# Changing a minibinder against a bacterial peptidyl-prolyl cis-trans isomerase

Target isomerase: MDKIKKHTLVSMLIKLEDEEGNIIDDSEELMYLHGGYNQIFKKIEDELEGKKAGDTFHVVLTPTEAYGEYDEALHVKELLEDLPEDITVGTELDGEEEGIVYVVESIDEEYATLNANHELAGIALIASGKILEIEQLSDEAAQELLEAEHQH

Starting binder: KYYPRREYAYFEVPLRFEFGGKEYPVYATIEFDPNNEEERKEIEAILEAIRDFKEFLEEGKDDKKDEEIALFLFLLVKYLALQFIYNVKRRRR

The two are predicted to dock like this:
Amino acid sequence: MDKIKKHTLVSMLIKLEDEEGNIIDDSEELMYLHGGYNQIFKKIEDELEGKKAGDTFHVVLTPTEAYGEYDEALHVKELLEDLPEDITVGTELDGEEEGIVYVVESIDEEYATLNANHELAGIALIASGKILEIEQLSDEAAQELLEAEHQH
Amino acid sequence: KYYPRREYAYFEVPLRFEFGGKEYPVYATIEFDPNNEEERKEIEAILEAIRDFKEFLEEGKDDKKDEEIALFLFLLVKYLALQFIYNVKRRRR
């Protein structure tokens, strides 16, 4: 019976919950290449090492092990005159730093609050699920998958 | 200092097919930001993989070697699509 190891292609169902049991993502299919490529959270990948198709898993993740700690510096208040026209709550704005996206949280007569924290920043997660299928790839096939994903 | 929000585009991979006695359901509507260079490149990789898979199937082969190749090409399409969806959630959420 094959077990998850380097260059195993893993298909699984994964559910994410917070500490209060609120469901964040319910039983979604995910596929990743096992081997330390940072395609899923490391603590989950470590838990899956050596498991087989049909096995279940249950992993508790601190915020640092998941989407990161909440950063108050990414929660800002800006003058409306400094923002594009016609914004509404929920508008997504690109910041000057590449890869940072702010969401408008609130708007009043002079100001808007913007938040660039990941929605799940500061939240501990409970990841659970079931391994659906595994496929051991040759090193060459694994390279093909990685190269296809990275065609940049 | 703040720029207008991202605009999203969609494409659909709406195929269900059968090869070598196996059914290959293809999923889904994929949302992406056409102004994001990384997302554009990832989408182009998915589209190329889909094209290669379709071209292989159109060759009409059905021996064991062709079945193994078809399976790998299907897995490649599925891998790229699911990784894109998951990576977008990790970046945007």

All structures and outcomes here are computed predictions, untested by experiment.

## Step 1. P4N/K41Q/F72N/K78F

On the binder's second helix, Phe72 packs against target Ala141, Glu144 and Leu145, while Lys78 pairs with target Glu29 and rests on Met31. Binder Lys41 touches target His152, and binder Pro4 makes only glancing contacts.

Predicted affinity falls far below that of the starting design, and no reliable pose emerges. Losing both an aromatic contact and a salt bridge is a plausible cause.

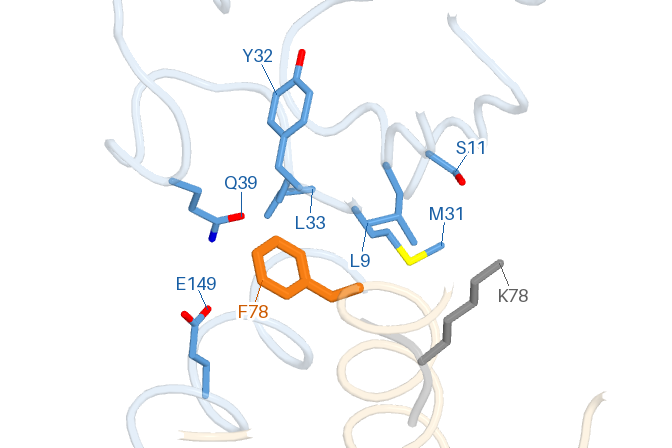
K78F overlaid on the earlier pose near target Met31 and Gln39, with the old side chain gray, the new one orange and target residues blue. These views use one predicted model apiece and draw its polar contacts as dashes; only those that persist from model to model count as bonds in the text.

## Step 2. Y8F/L75V/Y79R/Q83N

Binder Tyr79 packs among target Leu9, Met31, Tyr32 and Leu145 and hydrogen-bonds to Gln39 and Glu149. Binder Leu75 also touches target Leu9, while binder Gln83 and Tyr8 bond to the target's Met31 backbone and Glu92, respectively.

According to the model, these changes greatly decrease binding. The binder finds no dependable placement. Arginine probably suits the largely nonpolar site poorly, and its shortened neighbors may fall short of their partners.

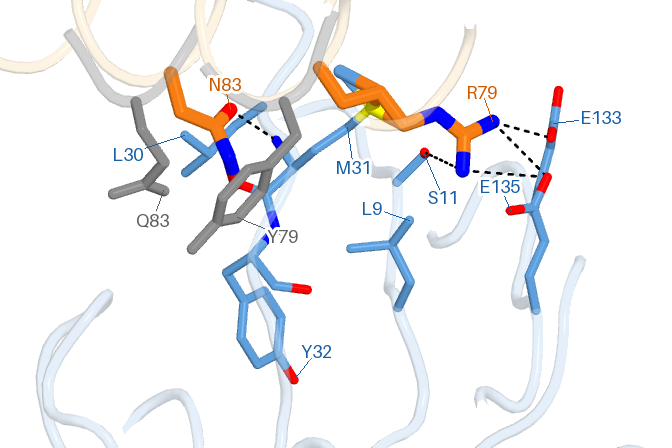
Y79R and Q83N with target Leu9, Met31 and Tyr32.

## Step 3. Y2L/Y3N/A45H/R93N

In the binder's opening loop, Tyr2 packs on target Glu78, Leu83, Leu93, Tyr102 and Leu114, and Tyr3 bonds backbone to backbone with target Asp94. Binder Ala45 grazes target Ala148, and binder Arg93 engages target Asp25, His118 and Glu119.

Upon these changes, the complex is predicted to form much less readily. Its geometry is uncertain, perhaps because both ends of the binder are disturbed at once.

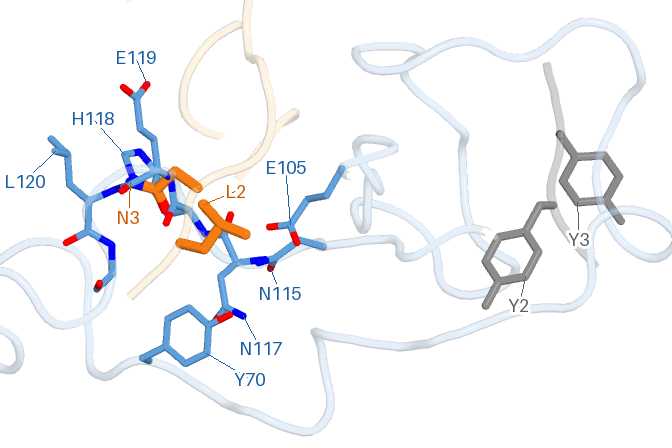
Y2L and Y3N overlaid on the earlier pose, with target Tyr70, His118 and Glu119.

## Step 4. Y3W/A45S/L75K/L82N

Alongside Tyr3 and Ala45, two binder leucines change: Leu75, on target Leu9, and Leu82, on target Glu29 and Met31.

Bearing these substitutions, the binder is expected to bind less strongly. Its Trp3 adds packing on target Gly95 and Glu96, and its Ser45 bonds to the target backbone. Binder Lys75 trades target Leu9 for a salt bridge with Glu135, while binder Asn82 retains only target Met31. The new polar contacts apparently fail to repay the lost leucine packing.

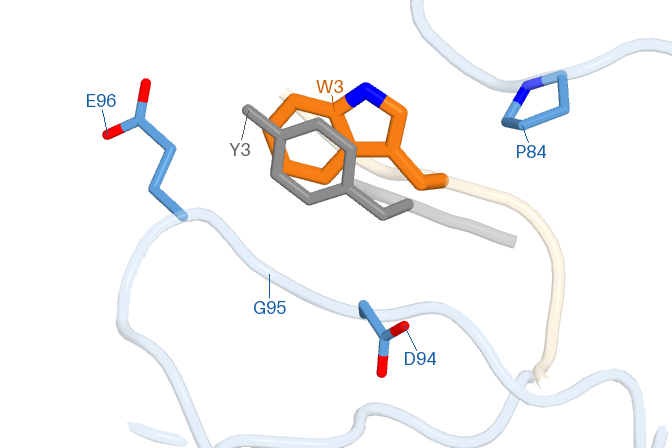
Y3W beside target Asp94, Gly95 and Glu96.

## Step 5. E48I/F72Q/K78Q/Y79H

Binder Glu48 has no lasting target contact. Binder Phe72 and Tyr79 flank target Leu145, and binder Lys78 pairs with target Glu29.

Computed affinity drops sharply from the best design so far, still the starting sequence. No convincing pose remains. The helix gives up nonpolar surface and a positive charge together, and either could matter.

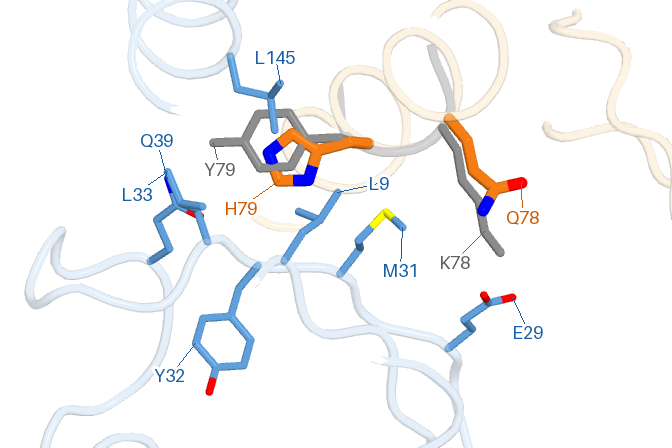
Y79H and K78Q overlaid on the earlier pose near target Glu29, Met31 and Leu145.

## Step 6. Y3I/N87S/K89W/R90K

Binder Lys89 pairs with target Glu28, and binder Arg90 contacts target Asn38 and Tyr67. Both make backbone hydrogen bonds with target His118. Binder Asn87 brushes target Glu149, and binder Tyr3 meets target Asp94.

The model indicates a large decrease in binding and cannot place the binder securely. Tryptophan cannot form a salt bridge, and lysine offers fewer hydrogen bonds than arginine, which may loosen the end of the helix.

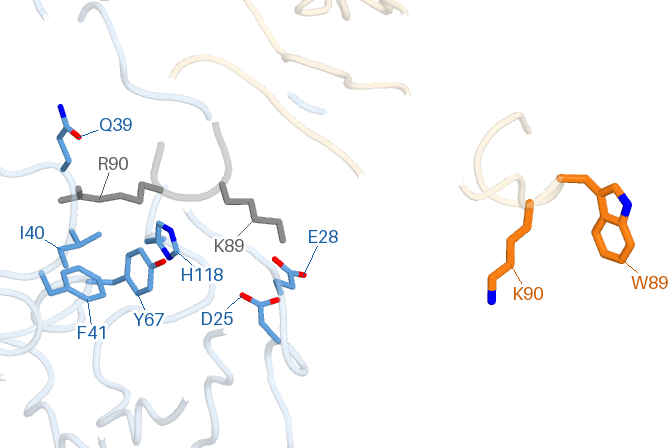
K89W and R90K overlaid on the earlier pose near target Glu28, Tyr67 and His118.

## Step 7. Y3R/Y79H/L80R/K89A

Binder Leu80 lies on target Ala148 and Glu149. It changes with binder Tyr3, Tyr79 and Lys89, whose partners include target Asp94, Gln39 and Glu28, respectively.

With these changes, the modelled complex forms less readily. Binder His79 keeps most of tyrosine's contacts but loses target Glu149. Binder Arg3 and Arg80 only skim the surface, and binder Ala89 has no salt bridge. Histidine can evidently occupy this site, so the decline may reflect several accumulated losses.

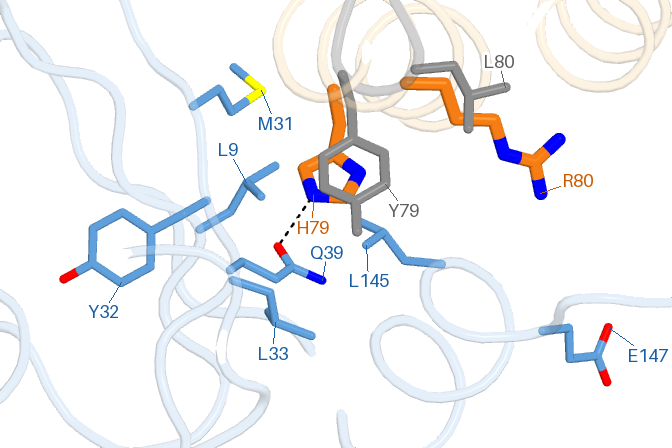
Y79H and L80R with target Met31, Gln39 and Leu145.

## Step 8. Y3R/K54R/L71H/I85R

Binder Tyr3 holds target Asp94 through its backbone. Binder Lys54, in the first helix, and Leu71 and Ile85, in the second, have no persistent target contacts.

Carrying these substitutions, the binder is predicted to bind more strongly, and it becomes the best design so far. Its Arg85 pairs with target Glu28 and bonds to the Glu29 backbone, its His71 bonds to target Glu135, and its Arg3 pairs with target Glu92 and Asp94. Binder Lys89 also gains target Asp25, while binder Arg54 stays uninvolved. Complementing acidic residues while preserving the helix's packing probably helps, although no single change can be credited.

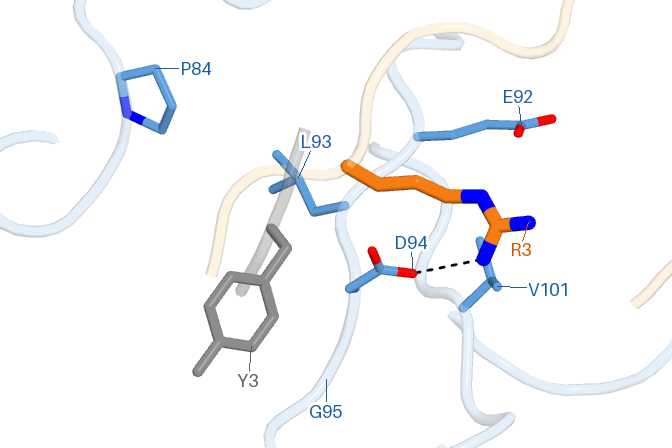
Y3R with target Glu92, Asp94 and Val101.

## Step 9. K1H/R3Q/L80F/Y86D

Binder Lys1 and Arg3 engage target Asp94, and Arg3 also pairs with target Glu92. Binder Leu80 covers target Ala148 and Glu149, and binder Tyr86 rests on target Leu30.

Predicted affinity declines steeply from the best design so far. The pose shifts, binder Gln3 lacks the salt bridges and binder His71 loses target Glu135. Binder Phe80 packs on target Leu145 and Ala148, but binder Asp86 hardly reaches target Leu30. A short acid probably replaces a ring poorly on this acidic surface.

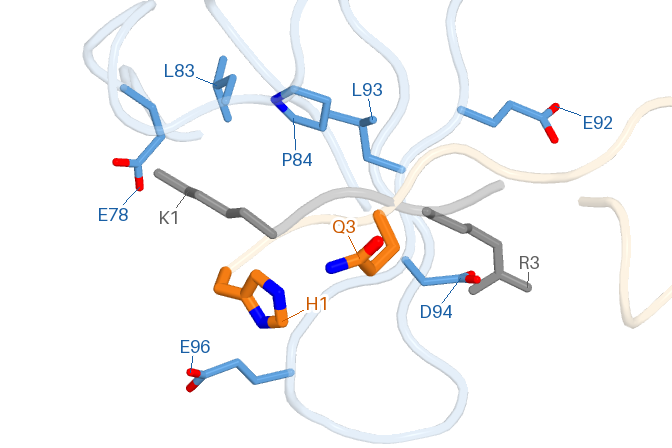
R3Q and K1H near target Glu92, Asp94 and Glu96.

## Step 10. R3Y/T29S/R85I/Y86F

Binder Arg3 and Arg85, both salt-bridged to the target, revert to their starting residues. Binder Tyr86, on target Leu30, loses its hydroxyl, and binder Thr29 is a strand residue without steady target contact.

According to the model, binding decreases greatly. Binder Phe86 still packs on target Leu30, but binder Tyr3 forms no salt bridges and binder Ile85 disengages. The missing charges are a likely cause, though the hydroxyl may also matter.

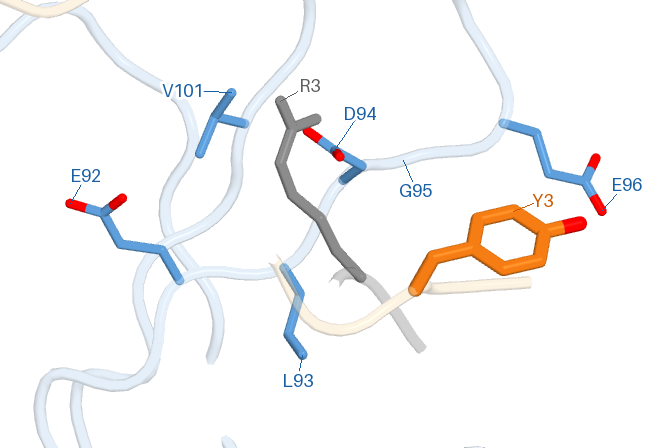
R3Y beside target Glu92, Asp94 and Val101.

## Step 11. Y2W/R6D/R85Y/R90T

In the best design so far, binder Tyr2 touches target Pro84. Binder Arg6 and Arg85 pair with target Glu92 and Glu28, respectively, and binder Arg90 packs on target Tyr67.

After these changes, the complex is expected to form far less readily. Binder Trp2 packs broadly, reaching target Leu83, Tyr102 and Leu114. However, binder Asp6 disengages, binder Tyr85 only grazes target Glu28, and binder Thr90 makes just a backbone bond with target His118. Extra loop packing seems unable to offset the removal of three arginines.

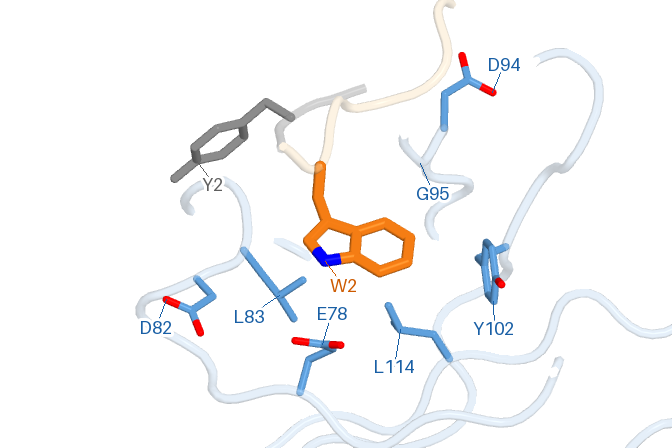
Y2W near target Leu83, Tyr102 and Leu114, with the earlier binder overlaid on the new pose.

## Step 12. E38N/Q83T/Y86F/R90V

Binder Gln83 bonds to the target's Met31 backbone and packs on Gln39. Binder Tyr86 and Arg90 rest on target Leu30 and Tyr67, respectively, while binder Glu38 has no regular partner.

Bearing these substitutions, the binder has much weaker predicted binding and no trustworthy pose. Threonine and valine are short and branch near the backbone, so they may both lose reach and destabilize the helix.

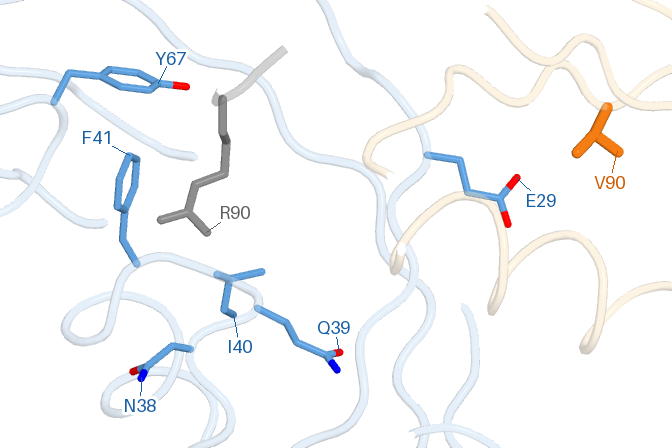
R90V overlaid on the earlier pose near target Asn38, Ile40 and Tyr67.

## Step 13. Y2A/P4V/R6L/Y24A

All four changes lie in binder loops. Tyr2 touches target Pro84 and Arg6 pairs with target Glu92, whereas binder Pro4 and Tyr24 have no stable contacts.

Computed affinity improves, making this the best design so far. None of the new residues holds the target. Binder Arg3 also loses target Asp94, and binder Tyr79 loses target Met31. The contacts do not explain the gain, but they suggest that the opening loop's grip is dispensable.

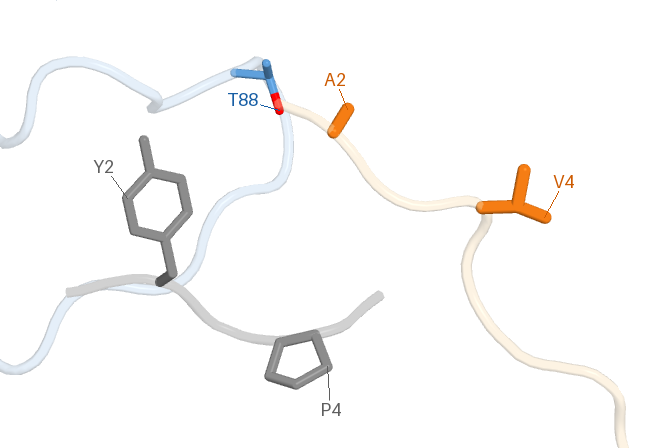
Y2A and P4V with target Thr88, the earlier binder overlaid on the new pose.

## Step 14. K78R/Y79F/L82Q/R85K

Binder Lys78 and Leu82 contact target Glu29 and Met31. Binder Tyr79 bonds to target Gln39 and Glu149, and binder Arg85 pairs with target Glu28.

The model shows a large decrease in binding, with no settled pose. Charge is conserved, but phenylalanine lacks tyrosine's hydroxyl and glutamine is more polar than leucine. Precise side-chain fit probably matters along this face.

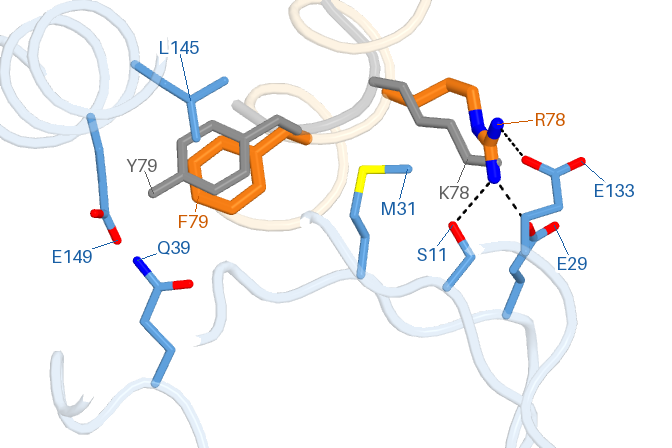
Y79F and K78R near target Glu29, Gln39 and Glu149.

## Step 15. E42F/K78H/Y79F/R93K

Binder Glu42 contacts target His152, and binder Arg93 packs on target His118 and Glu119. Binder Lys78 and Tyr79 again supply the salt bridge to target Glu29 and the bonds to Gln39 and Glu149.

Upon these changes, the predicted complex forms much less readily and has no well-defined arrangement. As in step 14, binder positions 78 and 79 change together, which implicates the pair without separating their roles.

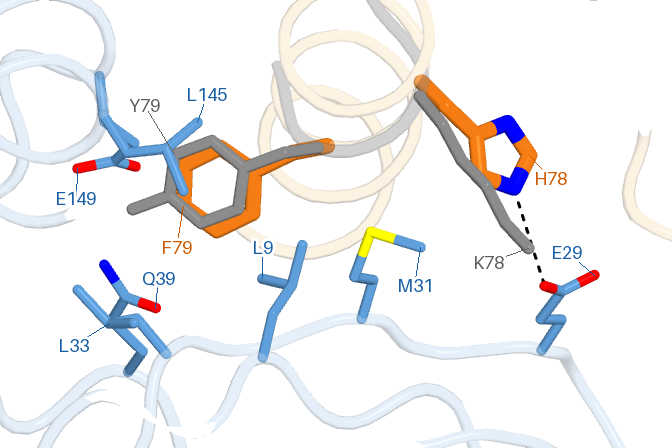
Y79F and K78H with target Glu29, Gln39 and Glu149.

## Step 16. H71V/L76R/Y79K/Y86F

Binder Leu76 and Tyr79 both pack on target Leu145. Binder His71 bonds to target Glu135, and binder Tyr86 lies on target Leu30.

So substituted, the binder is expected to bind far less strongly, and its placement is unresolved. Two positive charges against a leucine are probably costly, even on an acidic target.

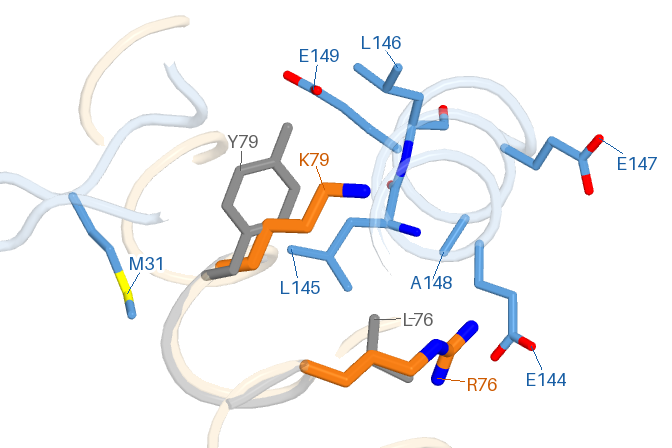
Y79K and L76R overlaid on the earlier pose near target Met31, Leu145 and Glu149.

## Step 17. L15R/L80N/R92K/R93H

Binder Leu15 grazes target Glu29, and binder Leu80 covers target Ala148 and Glu149. Binder Arg92 pairs with target Glu119, beside binder Arg93 on target His118 and Glu119.

Predicted affinity falls far below the best design so far. The pose moves, binder Arg15 and Asn80 make no lasting contact, and binder Lys92 and His93 only brush the target. Weakened packing and a lost salt bridge may both contribute.

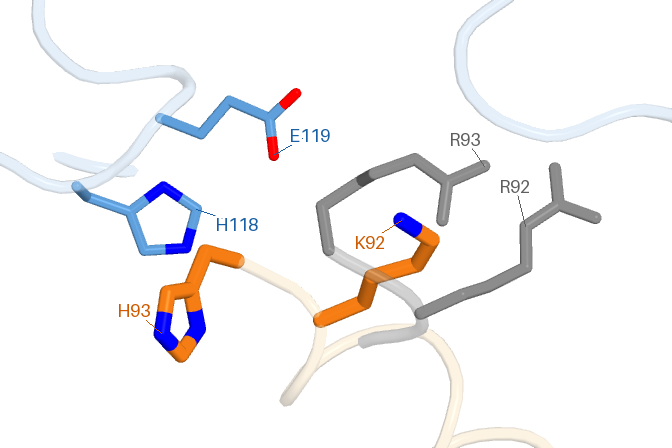
R93H and R92K beside target His118 and Glu119, with the earlier binder overlaid on the new pose.

## What the target favors

The best design overall comes from step 13 and combines Y3R/K54R/L71H/I85R with Y2A/P4V/R6L/Y24A. It has a confidently modelled interface and far better predicted binding than the start.

Final binder: KARVRLEYAYFEVPLRFEFGGKEAPVYATIEFDPNNEEERKEIEAILEAIRDFREFLEEGKDDKKDEEIAHFLFLLVKYLALQFRYNVKRRRR

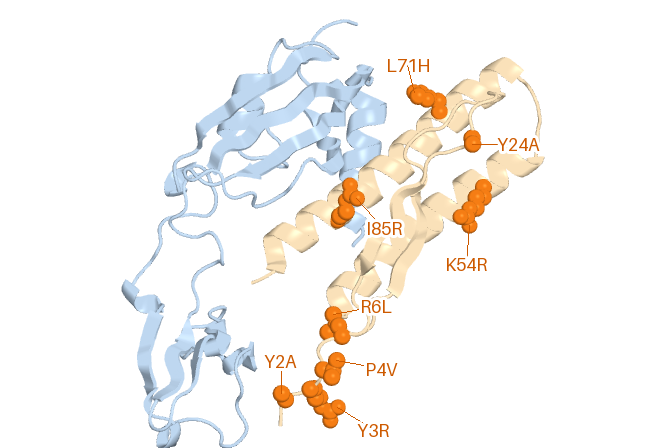
The final complex, with the target pale blue, the binder pale orange and side chains that differ from the start as orange spheres.

The predictions favor an interface carried by the binder's second helix. Its Phe72, Leu75, Leu76, Leu80 and Leu82 supply nonpolar packing on target Leu9, Met31, Leu145 and Ala148. Binder position 79 favors tyrosine, which both packs and bonds to target Gln39 and Glu149. Binder Gln83 reaches the target's Met31 backbone, and binder Tyr86 covers target Leu30.

Around this core, the predictions favor basic or hydrogen-bonding binder residues facing target acids: His71 at Glu135, Lys78 at Glu29, Arg85 at Glu28, Lys89 at Asp25 and Glu28, and Arg92 at Glu119. Binder Arg90 and Arg93 hold the target's His118 loop.

The predictions disfavor charged or small polar residues at the packing positions, and even conservative replacements at binder positions 78, 79, 85 and 86 appear only in poorer designs. Added bulk in the binder's opening loop brings no evident benefit. Because the changes always come in groups, each of these positional preferences remains an inference.